Biochemist: The target is a bacterial DUF433 domain-containing protein: MQLEDYFDFLAPDDIRLKGTRVGIETILYDFIHRCRTPEAIAQSYPSLSLEQVYATILYYLHNQEAVSAYLADWMEWSHQRREEQRQNPPPQVLKLRQLKAEKAASQ

The starting design is a 68-residue minibinder: QKELDEDELVLLYYAVKFYYEDFERKGREALAFSIFMQVKYDYPEFAGVDEEVLKNSVKKILKELENQ

Computed backbone of the complex, before any changes:
């Protein structure tokens, strides 16, 4: 059994745990950027086993350049999505932010 | 804070739906904990809300979105 057998490589930007719709970016972002332990990650995601989490981390450690590029591309896409929404917030967000600003100003 | 008020629930629904659609657009399973963490970091409006209350509210909204 090889490490790559844990994954479905659907495209260069689409690597999933085999038989699931869970992308490796979810596990790796939690591990690398949120500094969560493998055990905490597995506990947080009921569709994942601890073995799958460790296999993903090991795959990253064995393929750091390629996987870091994969993760960076996903992070850039996510950032652009959030920025588009921030520039165009729905009225409910604007209303709530205005109410909080008025409350802070009255202190 | 033990409960979200009506305005906060509307905001949370908007936020959860936004991230749910990102998962679906990428063909991903929408993961409640991942959405909870993104909401927590991107919406300071929920900073005073108890974490378990926010987690459970995210799960409830996500389940409703998936059961359309």
């Amino acid at each position: 059994m090889q490490l790559e057998d844990y994954f479905d490589f659907l495209a260069p930007d689409d690597i999933r745990l085999k038989g699931t719709r869970v992308g490796i970016e979810t596990i790796l972002y939690d591990f690398i950027h949120r500094c969560r332990t493998p055990e905490a990650i597995a506990q947080s995601y009921p569709s994942l086993s601890l073995e799958q989490v460790y296999a993903t981390i090991l795959y990253y450690l064995h393929n750091q350049e390629a996987v870091s590029a994969y993760l960076a591309d996903w992070m850039e896409w996510s950032h652009q999505r959030r920025e588009e929404q921030r520039q165009n917030p729905p009225p409910q967000v604007l209303k709530l932010r205005q109410l909080k600003a008025e409350k802070a100003a009255s202190q | 804070q033990k409960e979200l008020d009506e305005d906060e629930l509307v905001l949370l629904y908007y936020a959860v739906k936004f991230y749910y659609e990102d998962f679906e657009r990428k063909g991903r399973e929408a993961l409640a904990f991942s959405i909870f963490m993104q909401v927590k970091y991107d919406y300071p409006e929920f900073a005073g809300v108890d974490e378990e209350v926010l987690k459970n509210s995210v799960k409830k909204i996500l389940k409703e979105l998936e059961n359309q």

Where do they meet?

Structural biologist: The binder's first helix lies along target W77, R81 and V93. The following loop runs past target R16 and R21, and the second helix faces target R34, Y45 and R82. All structures and outcomes here are computed and would need experiments to confirm them. Each design is compared with the working design, the best so far.

Biochemist: What happens with F to W at position 33?

Structural biologist: It ranks far lower. Binder F33, in the second helix, rests against target R36, S44 and Y45. With tryptophan, the binder cannot be placed reliably, perhaps because the double ring is too bulky there.

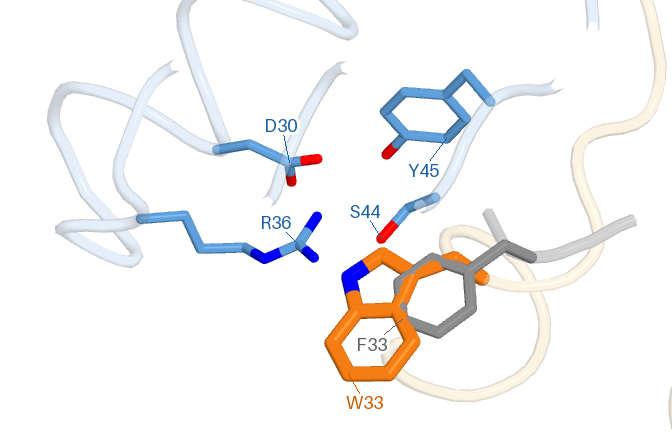
F to W at position 33 near target R36, S44 and Y45, with the old side chain gray, the new one orange and target residues blue. In every panel, a dashed line is a polar contact in that particular model; the text goes by what most predictions agree on, which may be fewer bonds.

Biochemist: And M to N at position 37 with D to Q at position 42?

Structural biologist: That pair ranks much lower. In the second helix, binder M37 touches target R34, and binder D42 forms a salt bridge with target R82. The swaps remove a hydrophobic side chain and a negative charge, and no dependable complex emerges. Either could be responsible.

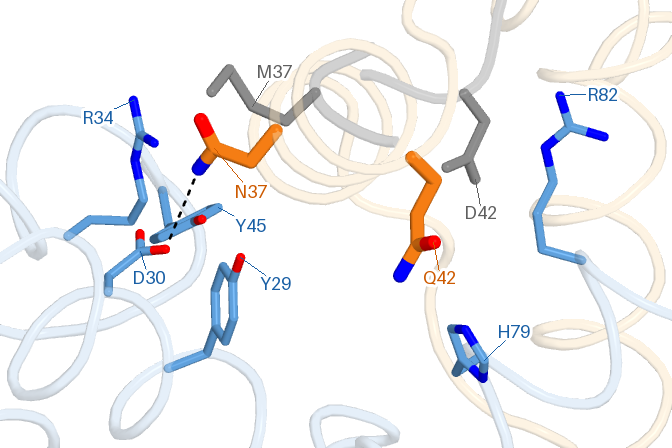
M to N at position 37 and D to Q at position 42, with target R34 and R82.

Biochemist: What about D to M at position 22?

Structural biologist: It ranks higher and becomes the working design. Binder D22, in the first helix, contacts target W77 and pairs with target R81. Methionine gives up that salt bridge but touches both residues and adds target S78. Its long, nonpolar side chain probably suits the tryptophan ring and the arginine's hydrocarbon stem.

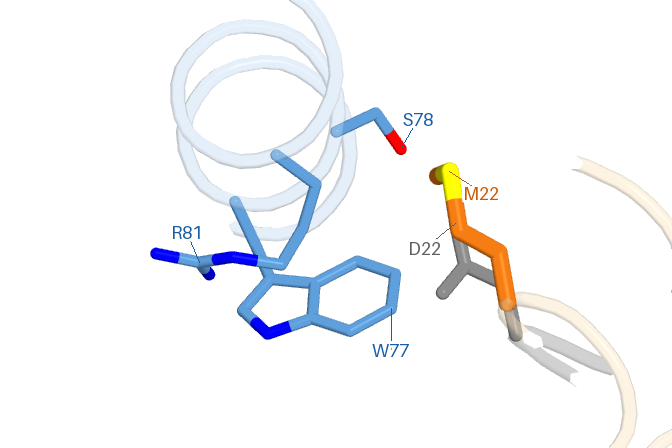
D to M at position 22, beside target W77, S78 and R81.

Biochemist: How about F to R at position 18 with Y to F at position 19?

Structural biologist: The design ranks far lower. Binder F18, in the first helix, lies against target R81, R82 and Q85. Arginine instead touches target Q85 and P90 and hydrogen bonds to the Q85 backbone, losing both arginine contacts, possibly through repulsion. Either ring at position 19 touches target R82, but the two swaps' effects cannot be separated.

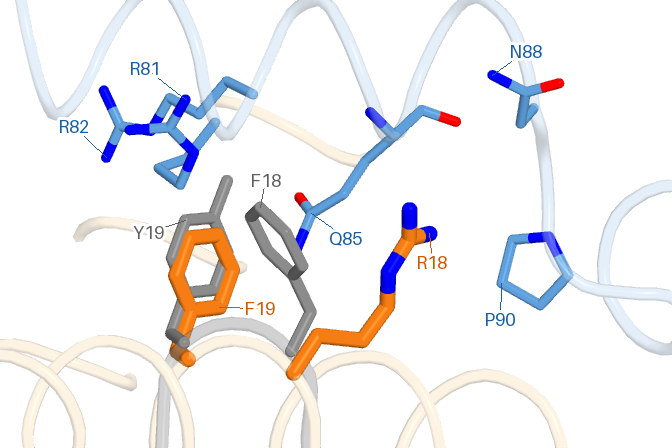
F to R at position 18 and Y to F at position 19, with target R81, R82, Q85 and P90.

Biochemist: And L to Y at position 31?

Structural biologist: That ranks much lower. The binder's loop leucine nestles against target V22 and Y45. Tyrosine leaves the binding arrangement uncertain, suggesting that a larger ring with a polar tip fits this hydrophobic patch poorly.

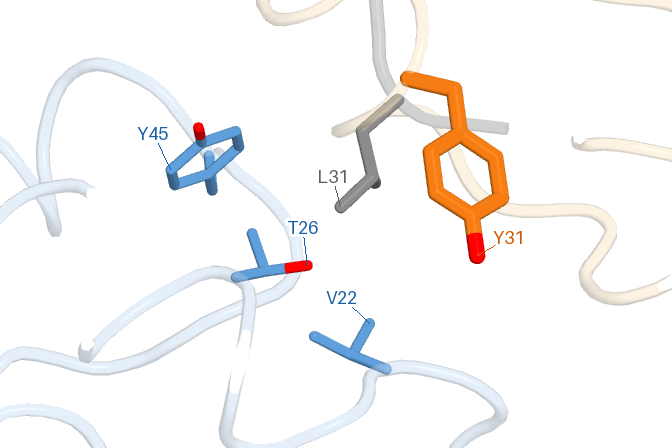
L to Y at position 31, overlaid on the working design's pose beside target V22, T26 and Y45.

Biochemist: What does R to E at position 25 do?

Structural biologist: It ranks higher, so E25 joins M22 in the working design. Binder R25, in the first helix, puts a positive charge near target R81. Glutamate forms a salt bridge with that arginine and touches target W77. Turning repulsion into attraction is the likely benefit.

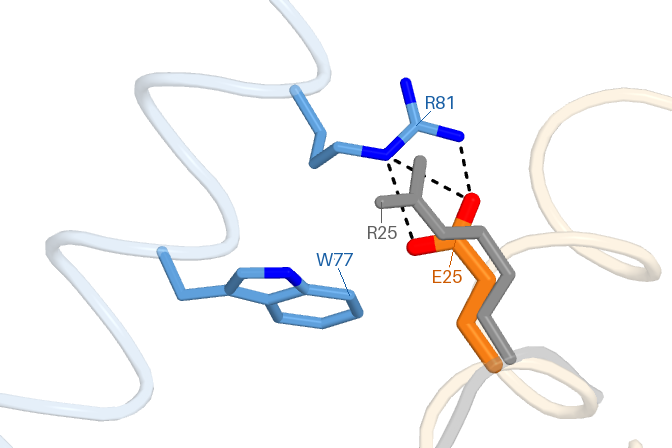
R to E at position 25, with target W77 and R81.

Biochemist: Suppose we combine F to L at position 33 with M to G at position 37?

Structural biologist: Together they rank far lower. Leucine keeps the contacts with target S44 and Y45 and gains a backbone hydrogen bond to target R34, but loses target R36. Glycine hardly reaches target R34, where methionine rests, and may also loosen the second helix. Both swaps could contribute.

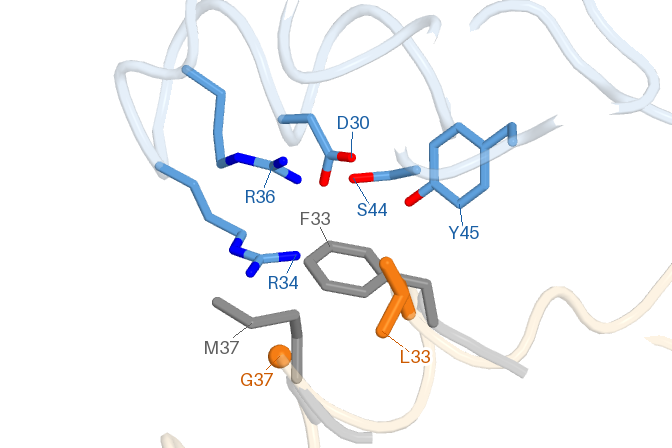
F to L at position 33 and M to G at position 37, near target R34, R36, S44 and Y45.

Biochemist: And E to D at position 45?

Structural biologist: It ranks about the same, and the working design keeps glutamate. Either acid, in the loop after the second helix, forms a salt bridge with target R97, so side-chain length seems to matter little.

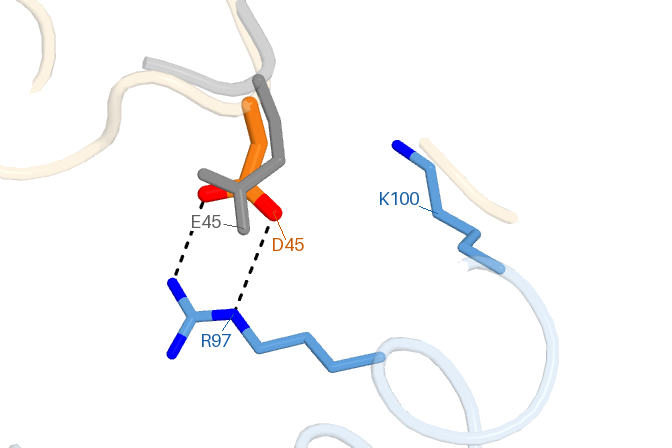
E to D at position 45, near target R97 and K100.

Biochemist: What comes of R to T at position 28?

Structural biologist: A far lower rank. From the central loop, binder R28 makes salt bridges with target D14 and E25, a hydrogen bond to target Y70 and a backbone hydrogen bond to target R21, despite the nearby positive charge of target R16. Threonine gives no reliable complex. Short and uncharged, it presumably cannot sustain that network.

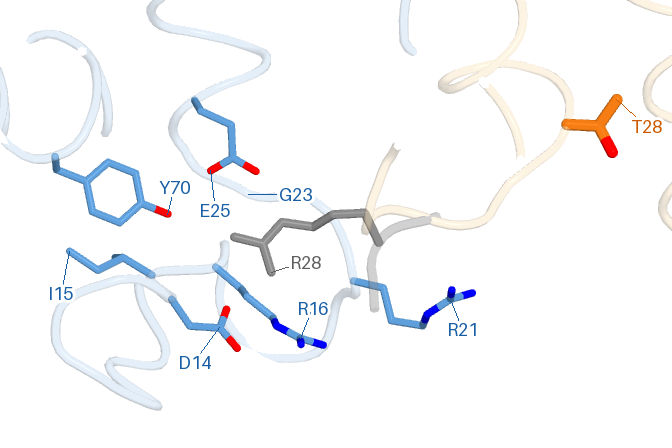
R to T at position 28, overlaid on the working design's pose among target D14, R16, R21, E25 and Y70.

Biochemist: How does E to A at position 8 fare with F to P at position 23?

Structural biologist: The combination ranks much lower. Binder E8 only grazes target K100, as binder F23 does target T26, so these contacts don't explain why the binder's placement becomes uncertain. Proline might disrupt the first helix, though its effect isn't isolated.

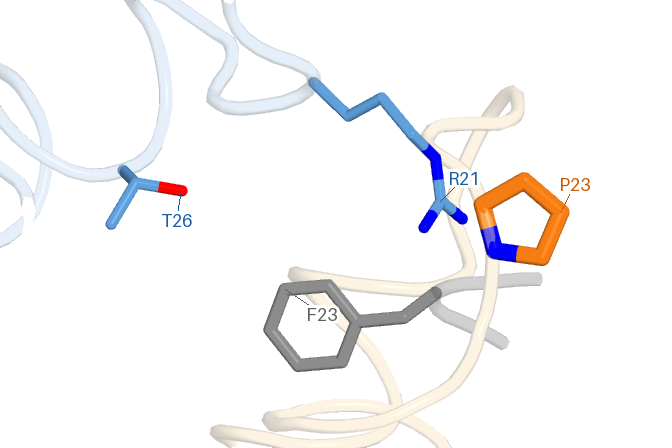
F to P at position 23, overlaid on the working design's pose near target R21 and T26.

Biochemist: And E to P at position 29?

Structural biologist: It ranks lower. Binder E29, in the central loop, touches target R21, and their backbones share a hydrogen bond. Proline contacts target R21 and V22, but that bond disappears. Its lack of a backbone amide hydrogen plausibly explains the drop.

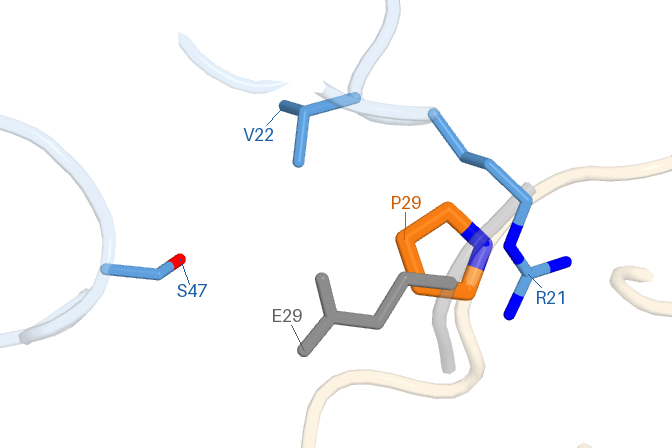
E to P at position 29, with target R21, V22 and S47.

Biochemist: What about E to D at position 25 plus E to R at position 29?

Structural biologist: That design ranks far lower. It has no trustworthy predicted arrangement, so the cause is unclear. Aspartate might be too short to keep binder E25's salt bridge with target R81, while arginine at 29 would bring positive charge beside target R21.

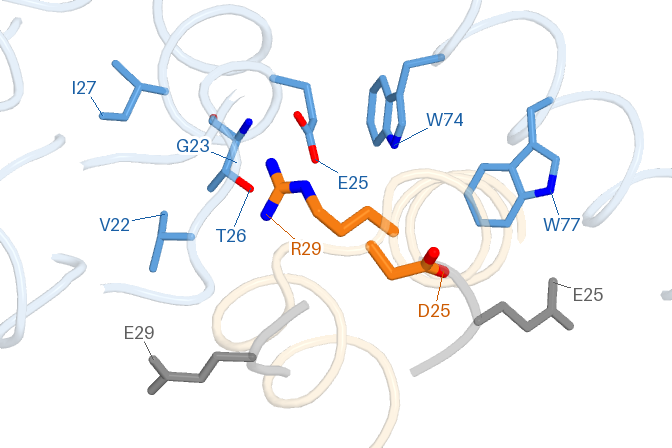
E to D at position 25 and E to R at position 29, overlaid on the working design's pose with target V22, T26 and W77.

Biochemist: And Q to K at position 38?

Structural biologist: It ranks much lower. In the working design, Q38 on the second helix just brushes target R34. Lysine contacts target W74 instead, and the binder shifts, its loop losing contacts with target G23 and T26. Added positive charge may be unwelcome among the target's arginines.

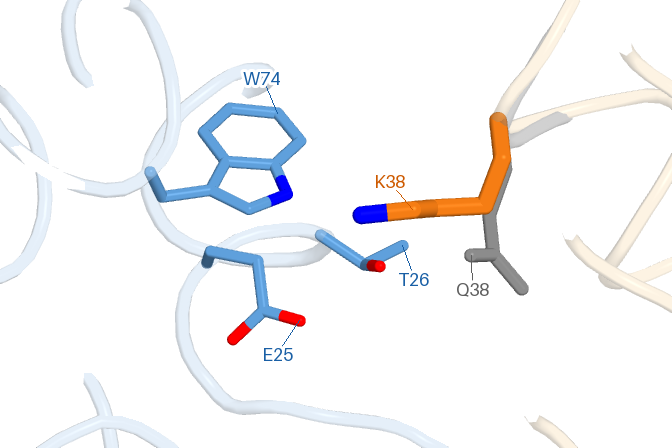
Q to K at position 38, with the earlier binder overlaid on the new pose near target E25, T26 and W74.

Biochemist: What happens with F to W at position 18 and G to E at position 27?

Structural biologist: They rank far lower. Binder F18 sits against target R81, R82 and Q85, while the backbone of binder G27 hydrogen bonds to target R16 and R21. The variant cannot be positioned with confidence. Tryptophan may crowd its site, or the loop may need glycine's backbone freedom.

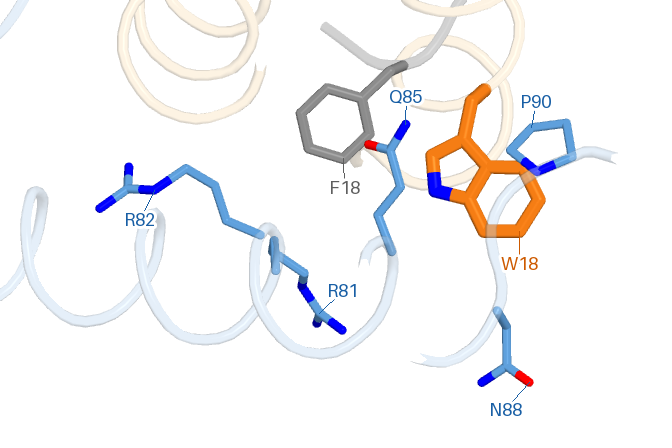
F to W at position 18, beside target R81, R82 and Q85.

Biochemist: And Y to E at position 41 with E to D at position 45?

Structural biologist: This ranks higher, and both swaps enter the working design. Binder Y41, in the second helix, scarcely meets target R82, whereas glutamate forms salt bridges with target R34 and R82. Binder D45 keeps the bridge to target R97. Since that swap alone makes little difference, the gain probably comes from position 41.

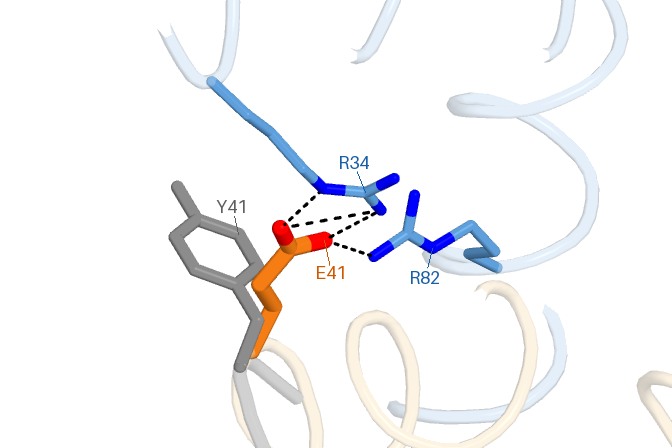
Y to E at position 41, with target R34 and R82.

Biochemist: What does S to W at position 34 do?

Structural biologist: It ranks far lower. Binder S34, in the second helix, sits against target Y45. Tryptophan contacts target W74 instead, while binder M22 loses target S78 and R82, and binder G27 loses its hydrogen bond to target R21. The bulky ring seems to unsettle the wider interface.

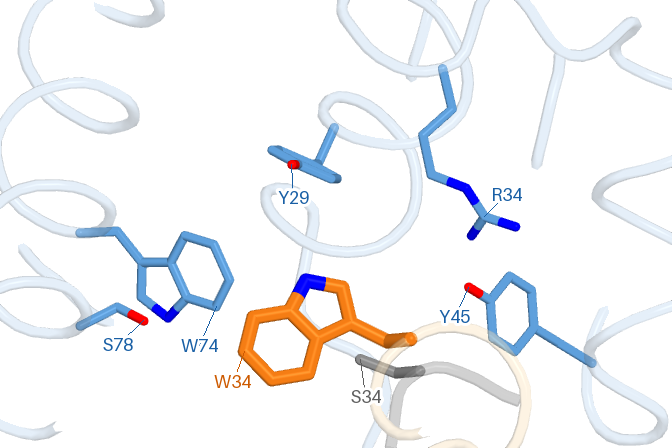
S to W at position 34, near target Y45, W74 and S78.

Biochemist: Which design is best overall?

Structural biologist: The one carrying D to M at position 22, R to E at position 25, Y to E at position 41 and E to D at position 45. It ranks far higher than the start, and its interface is predicted with confidence. Its sequence is: QKELDEDELVLLYYAVKFYYEMFEEKGREALAFSIFMQVKEDYPDFAGVDEEVLKNSVKKILKELENQ

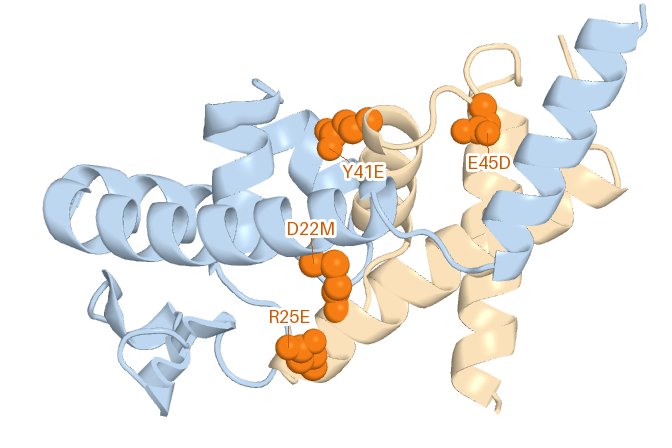
The final complex, with the target pale blue, the binder pale orange and side chains that differ from the start as orange spheres.

Biochemist: So what does this target want from a binder?

Structural biologist: The predictions favor acids facing its arginines: binder E25 at target R81, binder E41 between target R34 and R82, and either acid at position 45 near target R97. Yet at position 22, methionine's packing appears to outweigh a salt bridge, and position 28 favors arginine, which reaches the target's acidic D14 and E25.

They also favor keeping the binder's hydrophobic L31 and F33, its small S34 and the backbone hydrogen bond at position 29. Binder F18, G27, M37 and D42 look worth retaining too, though that evidence comes from paired swaps. They disfavor larger rings at positions 31, 33 and 34, positive charge at 25 or 38, and proline at 29.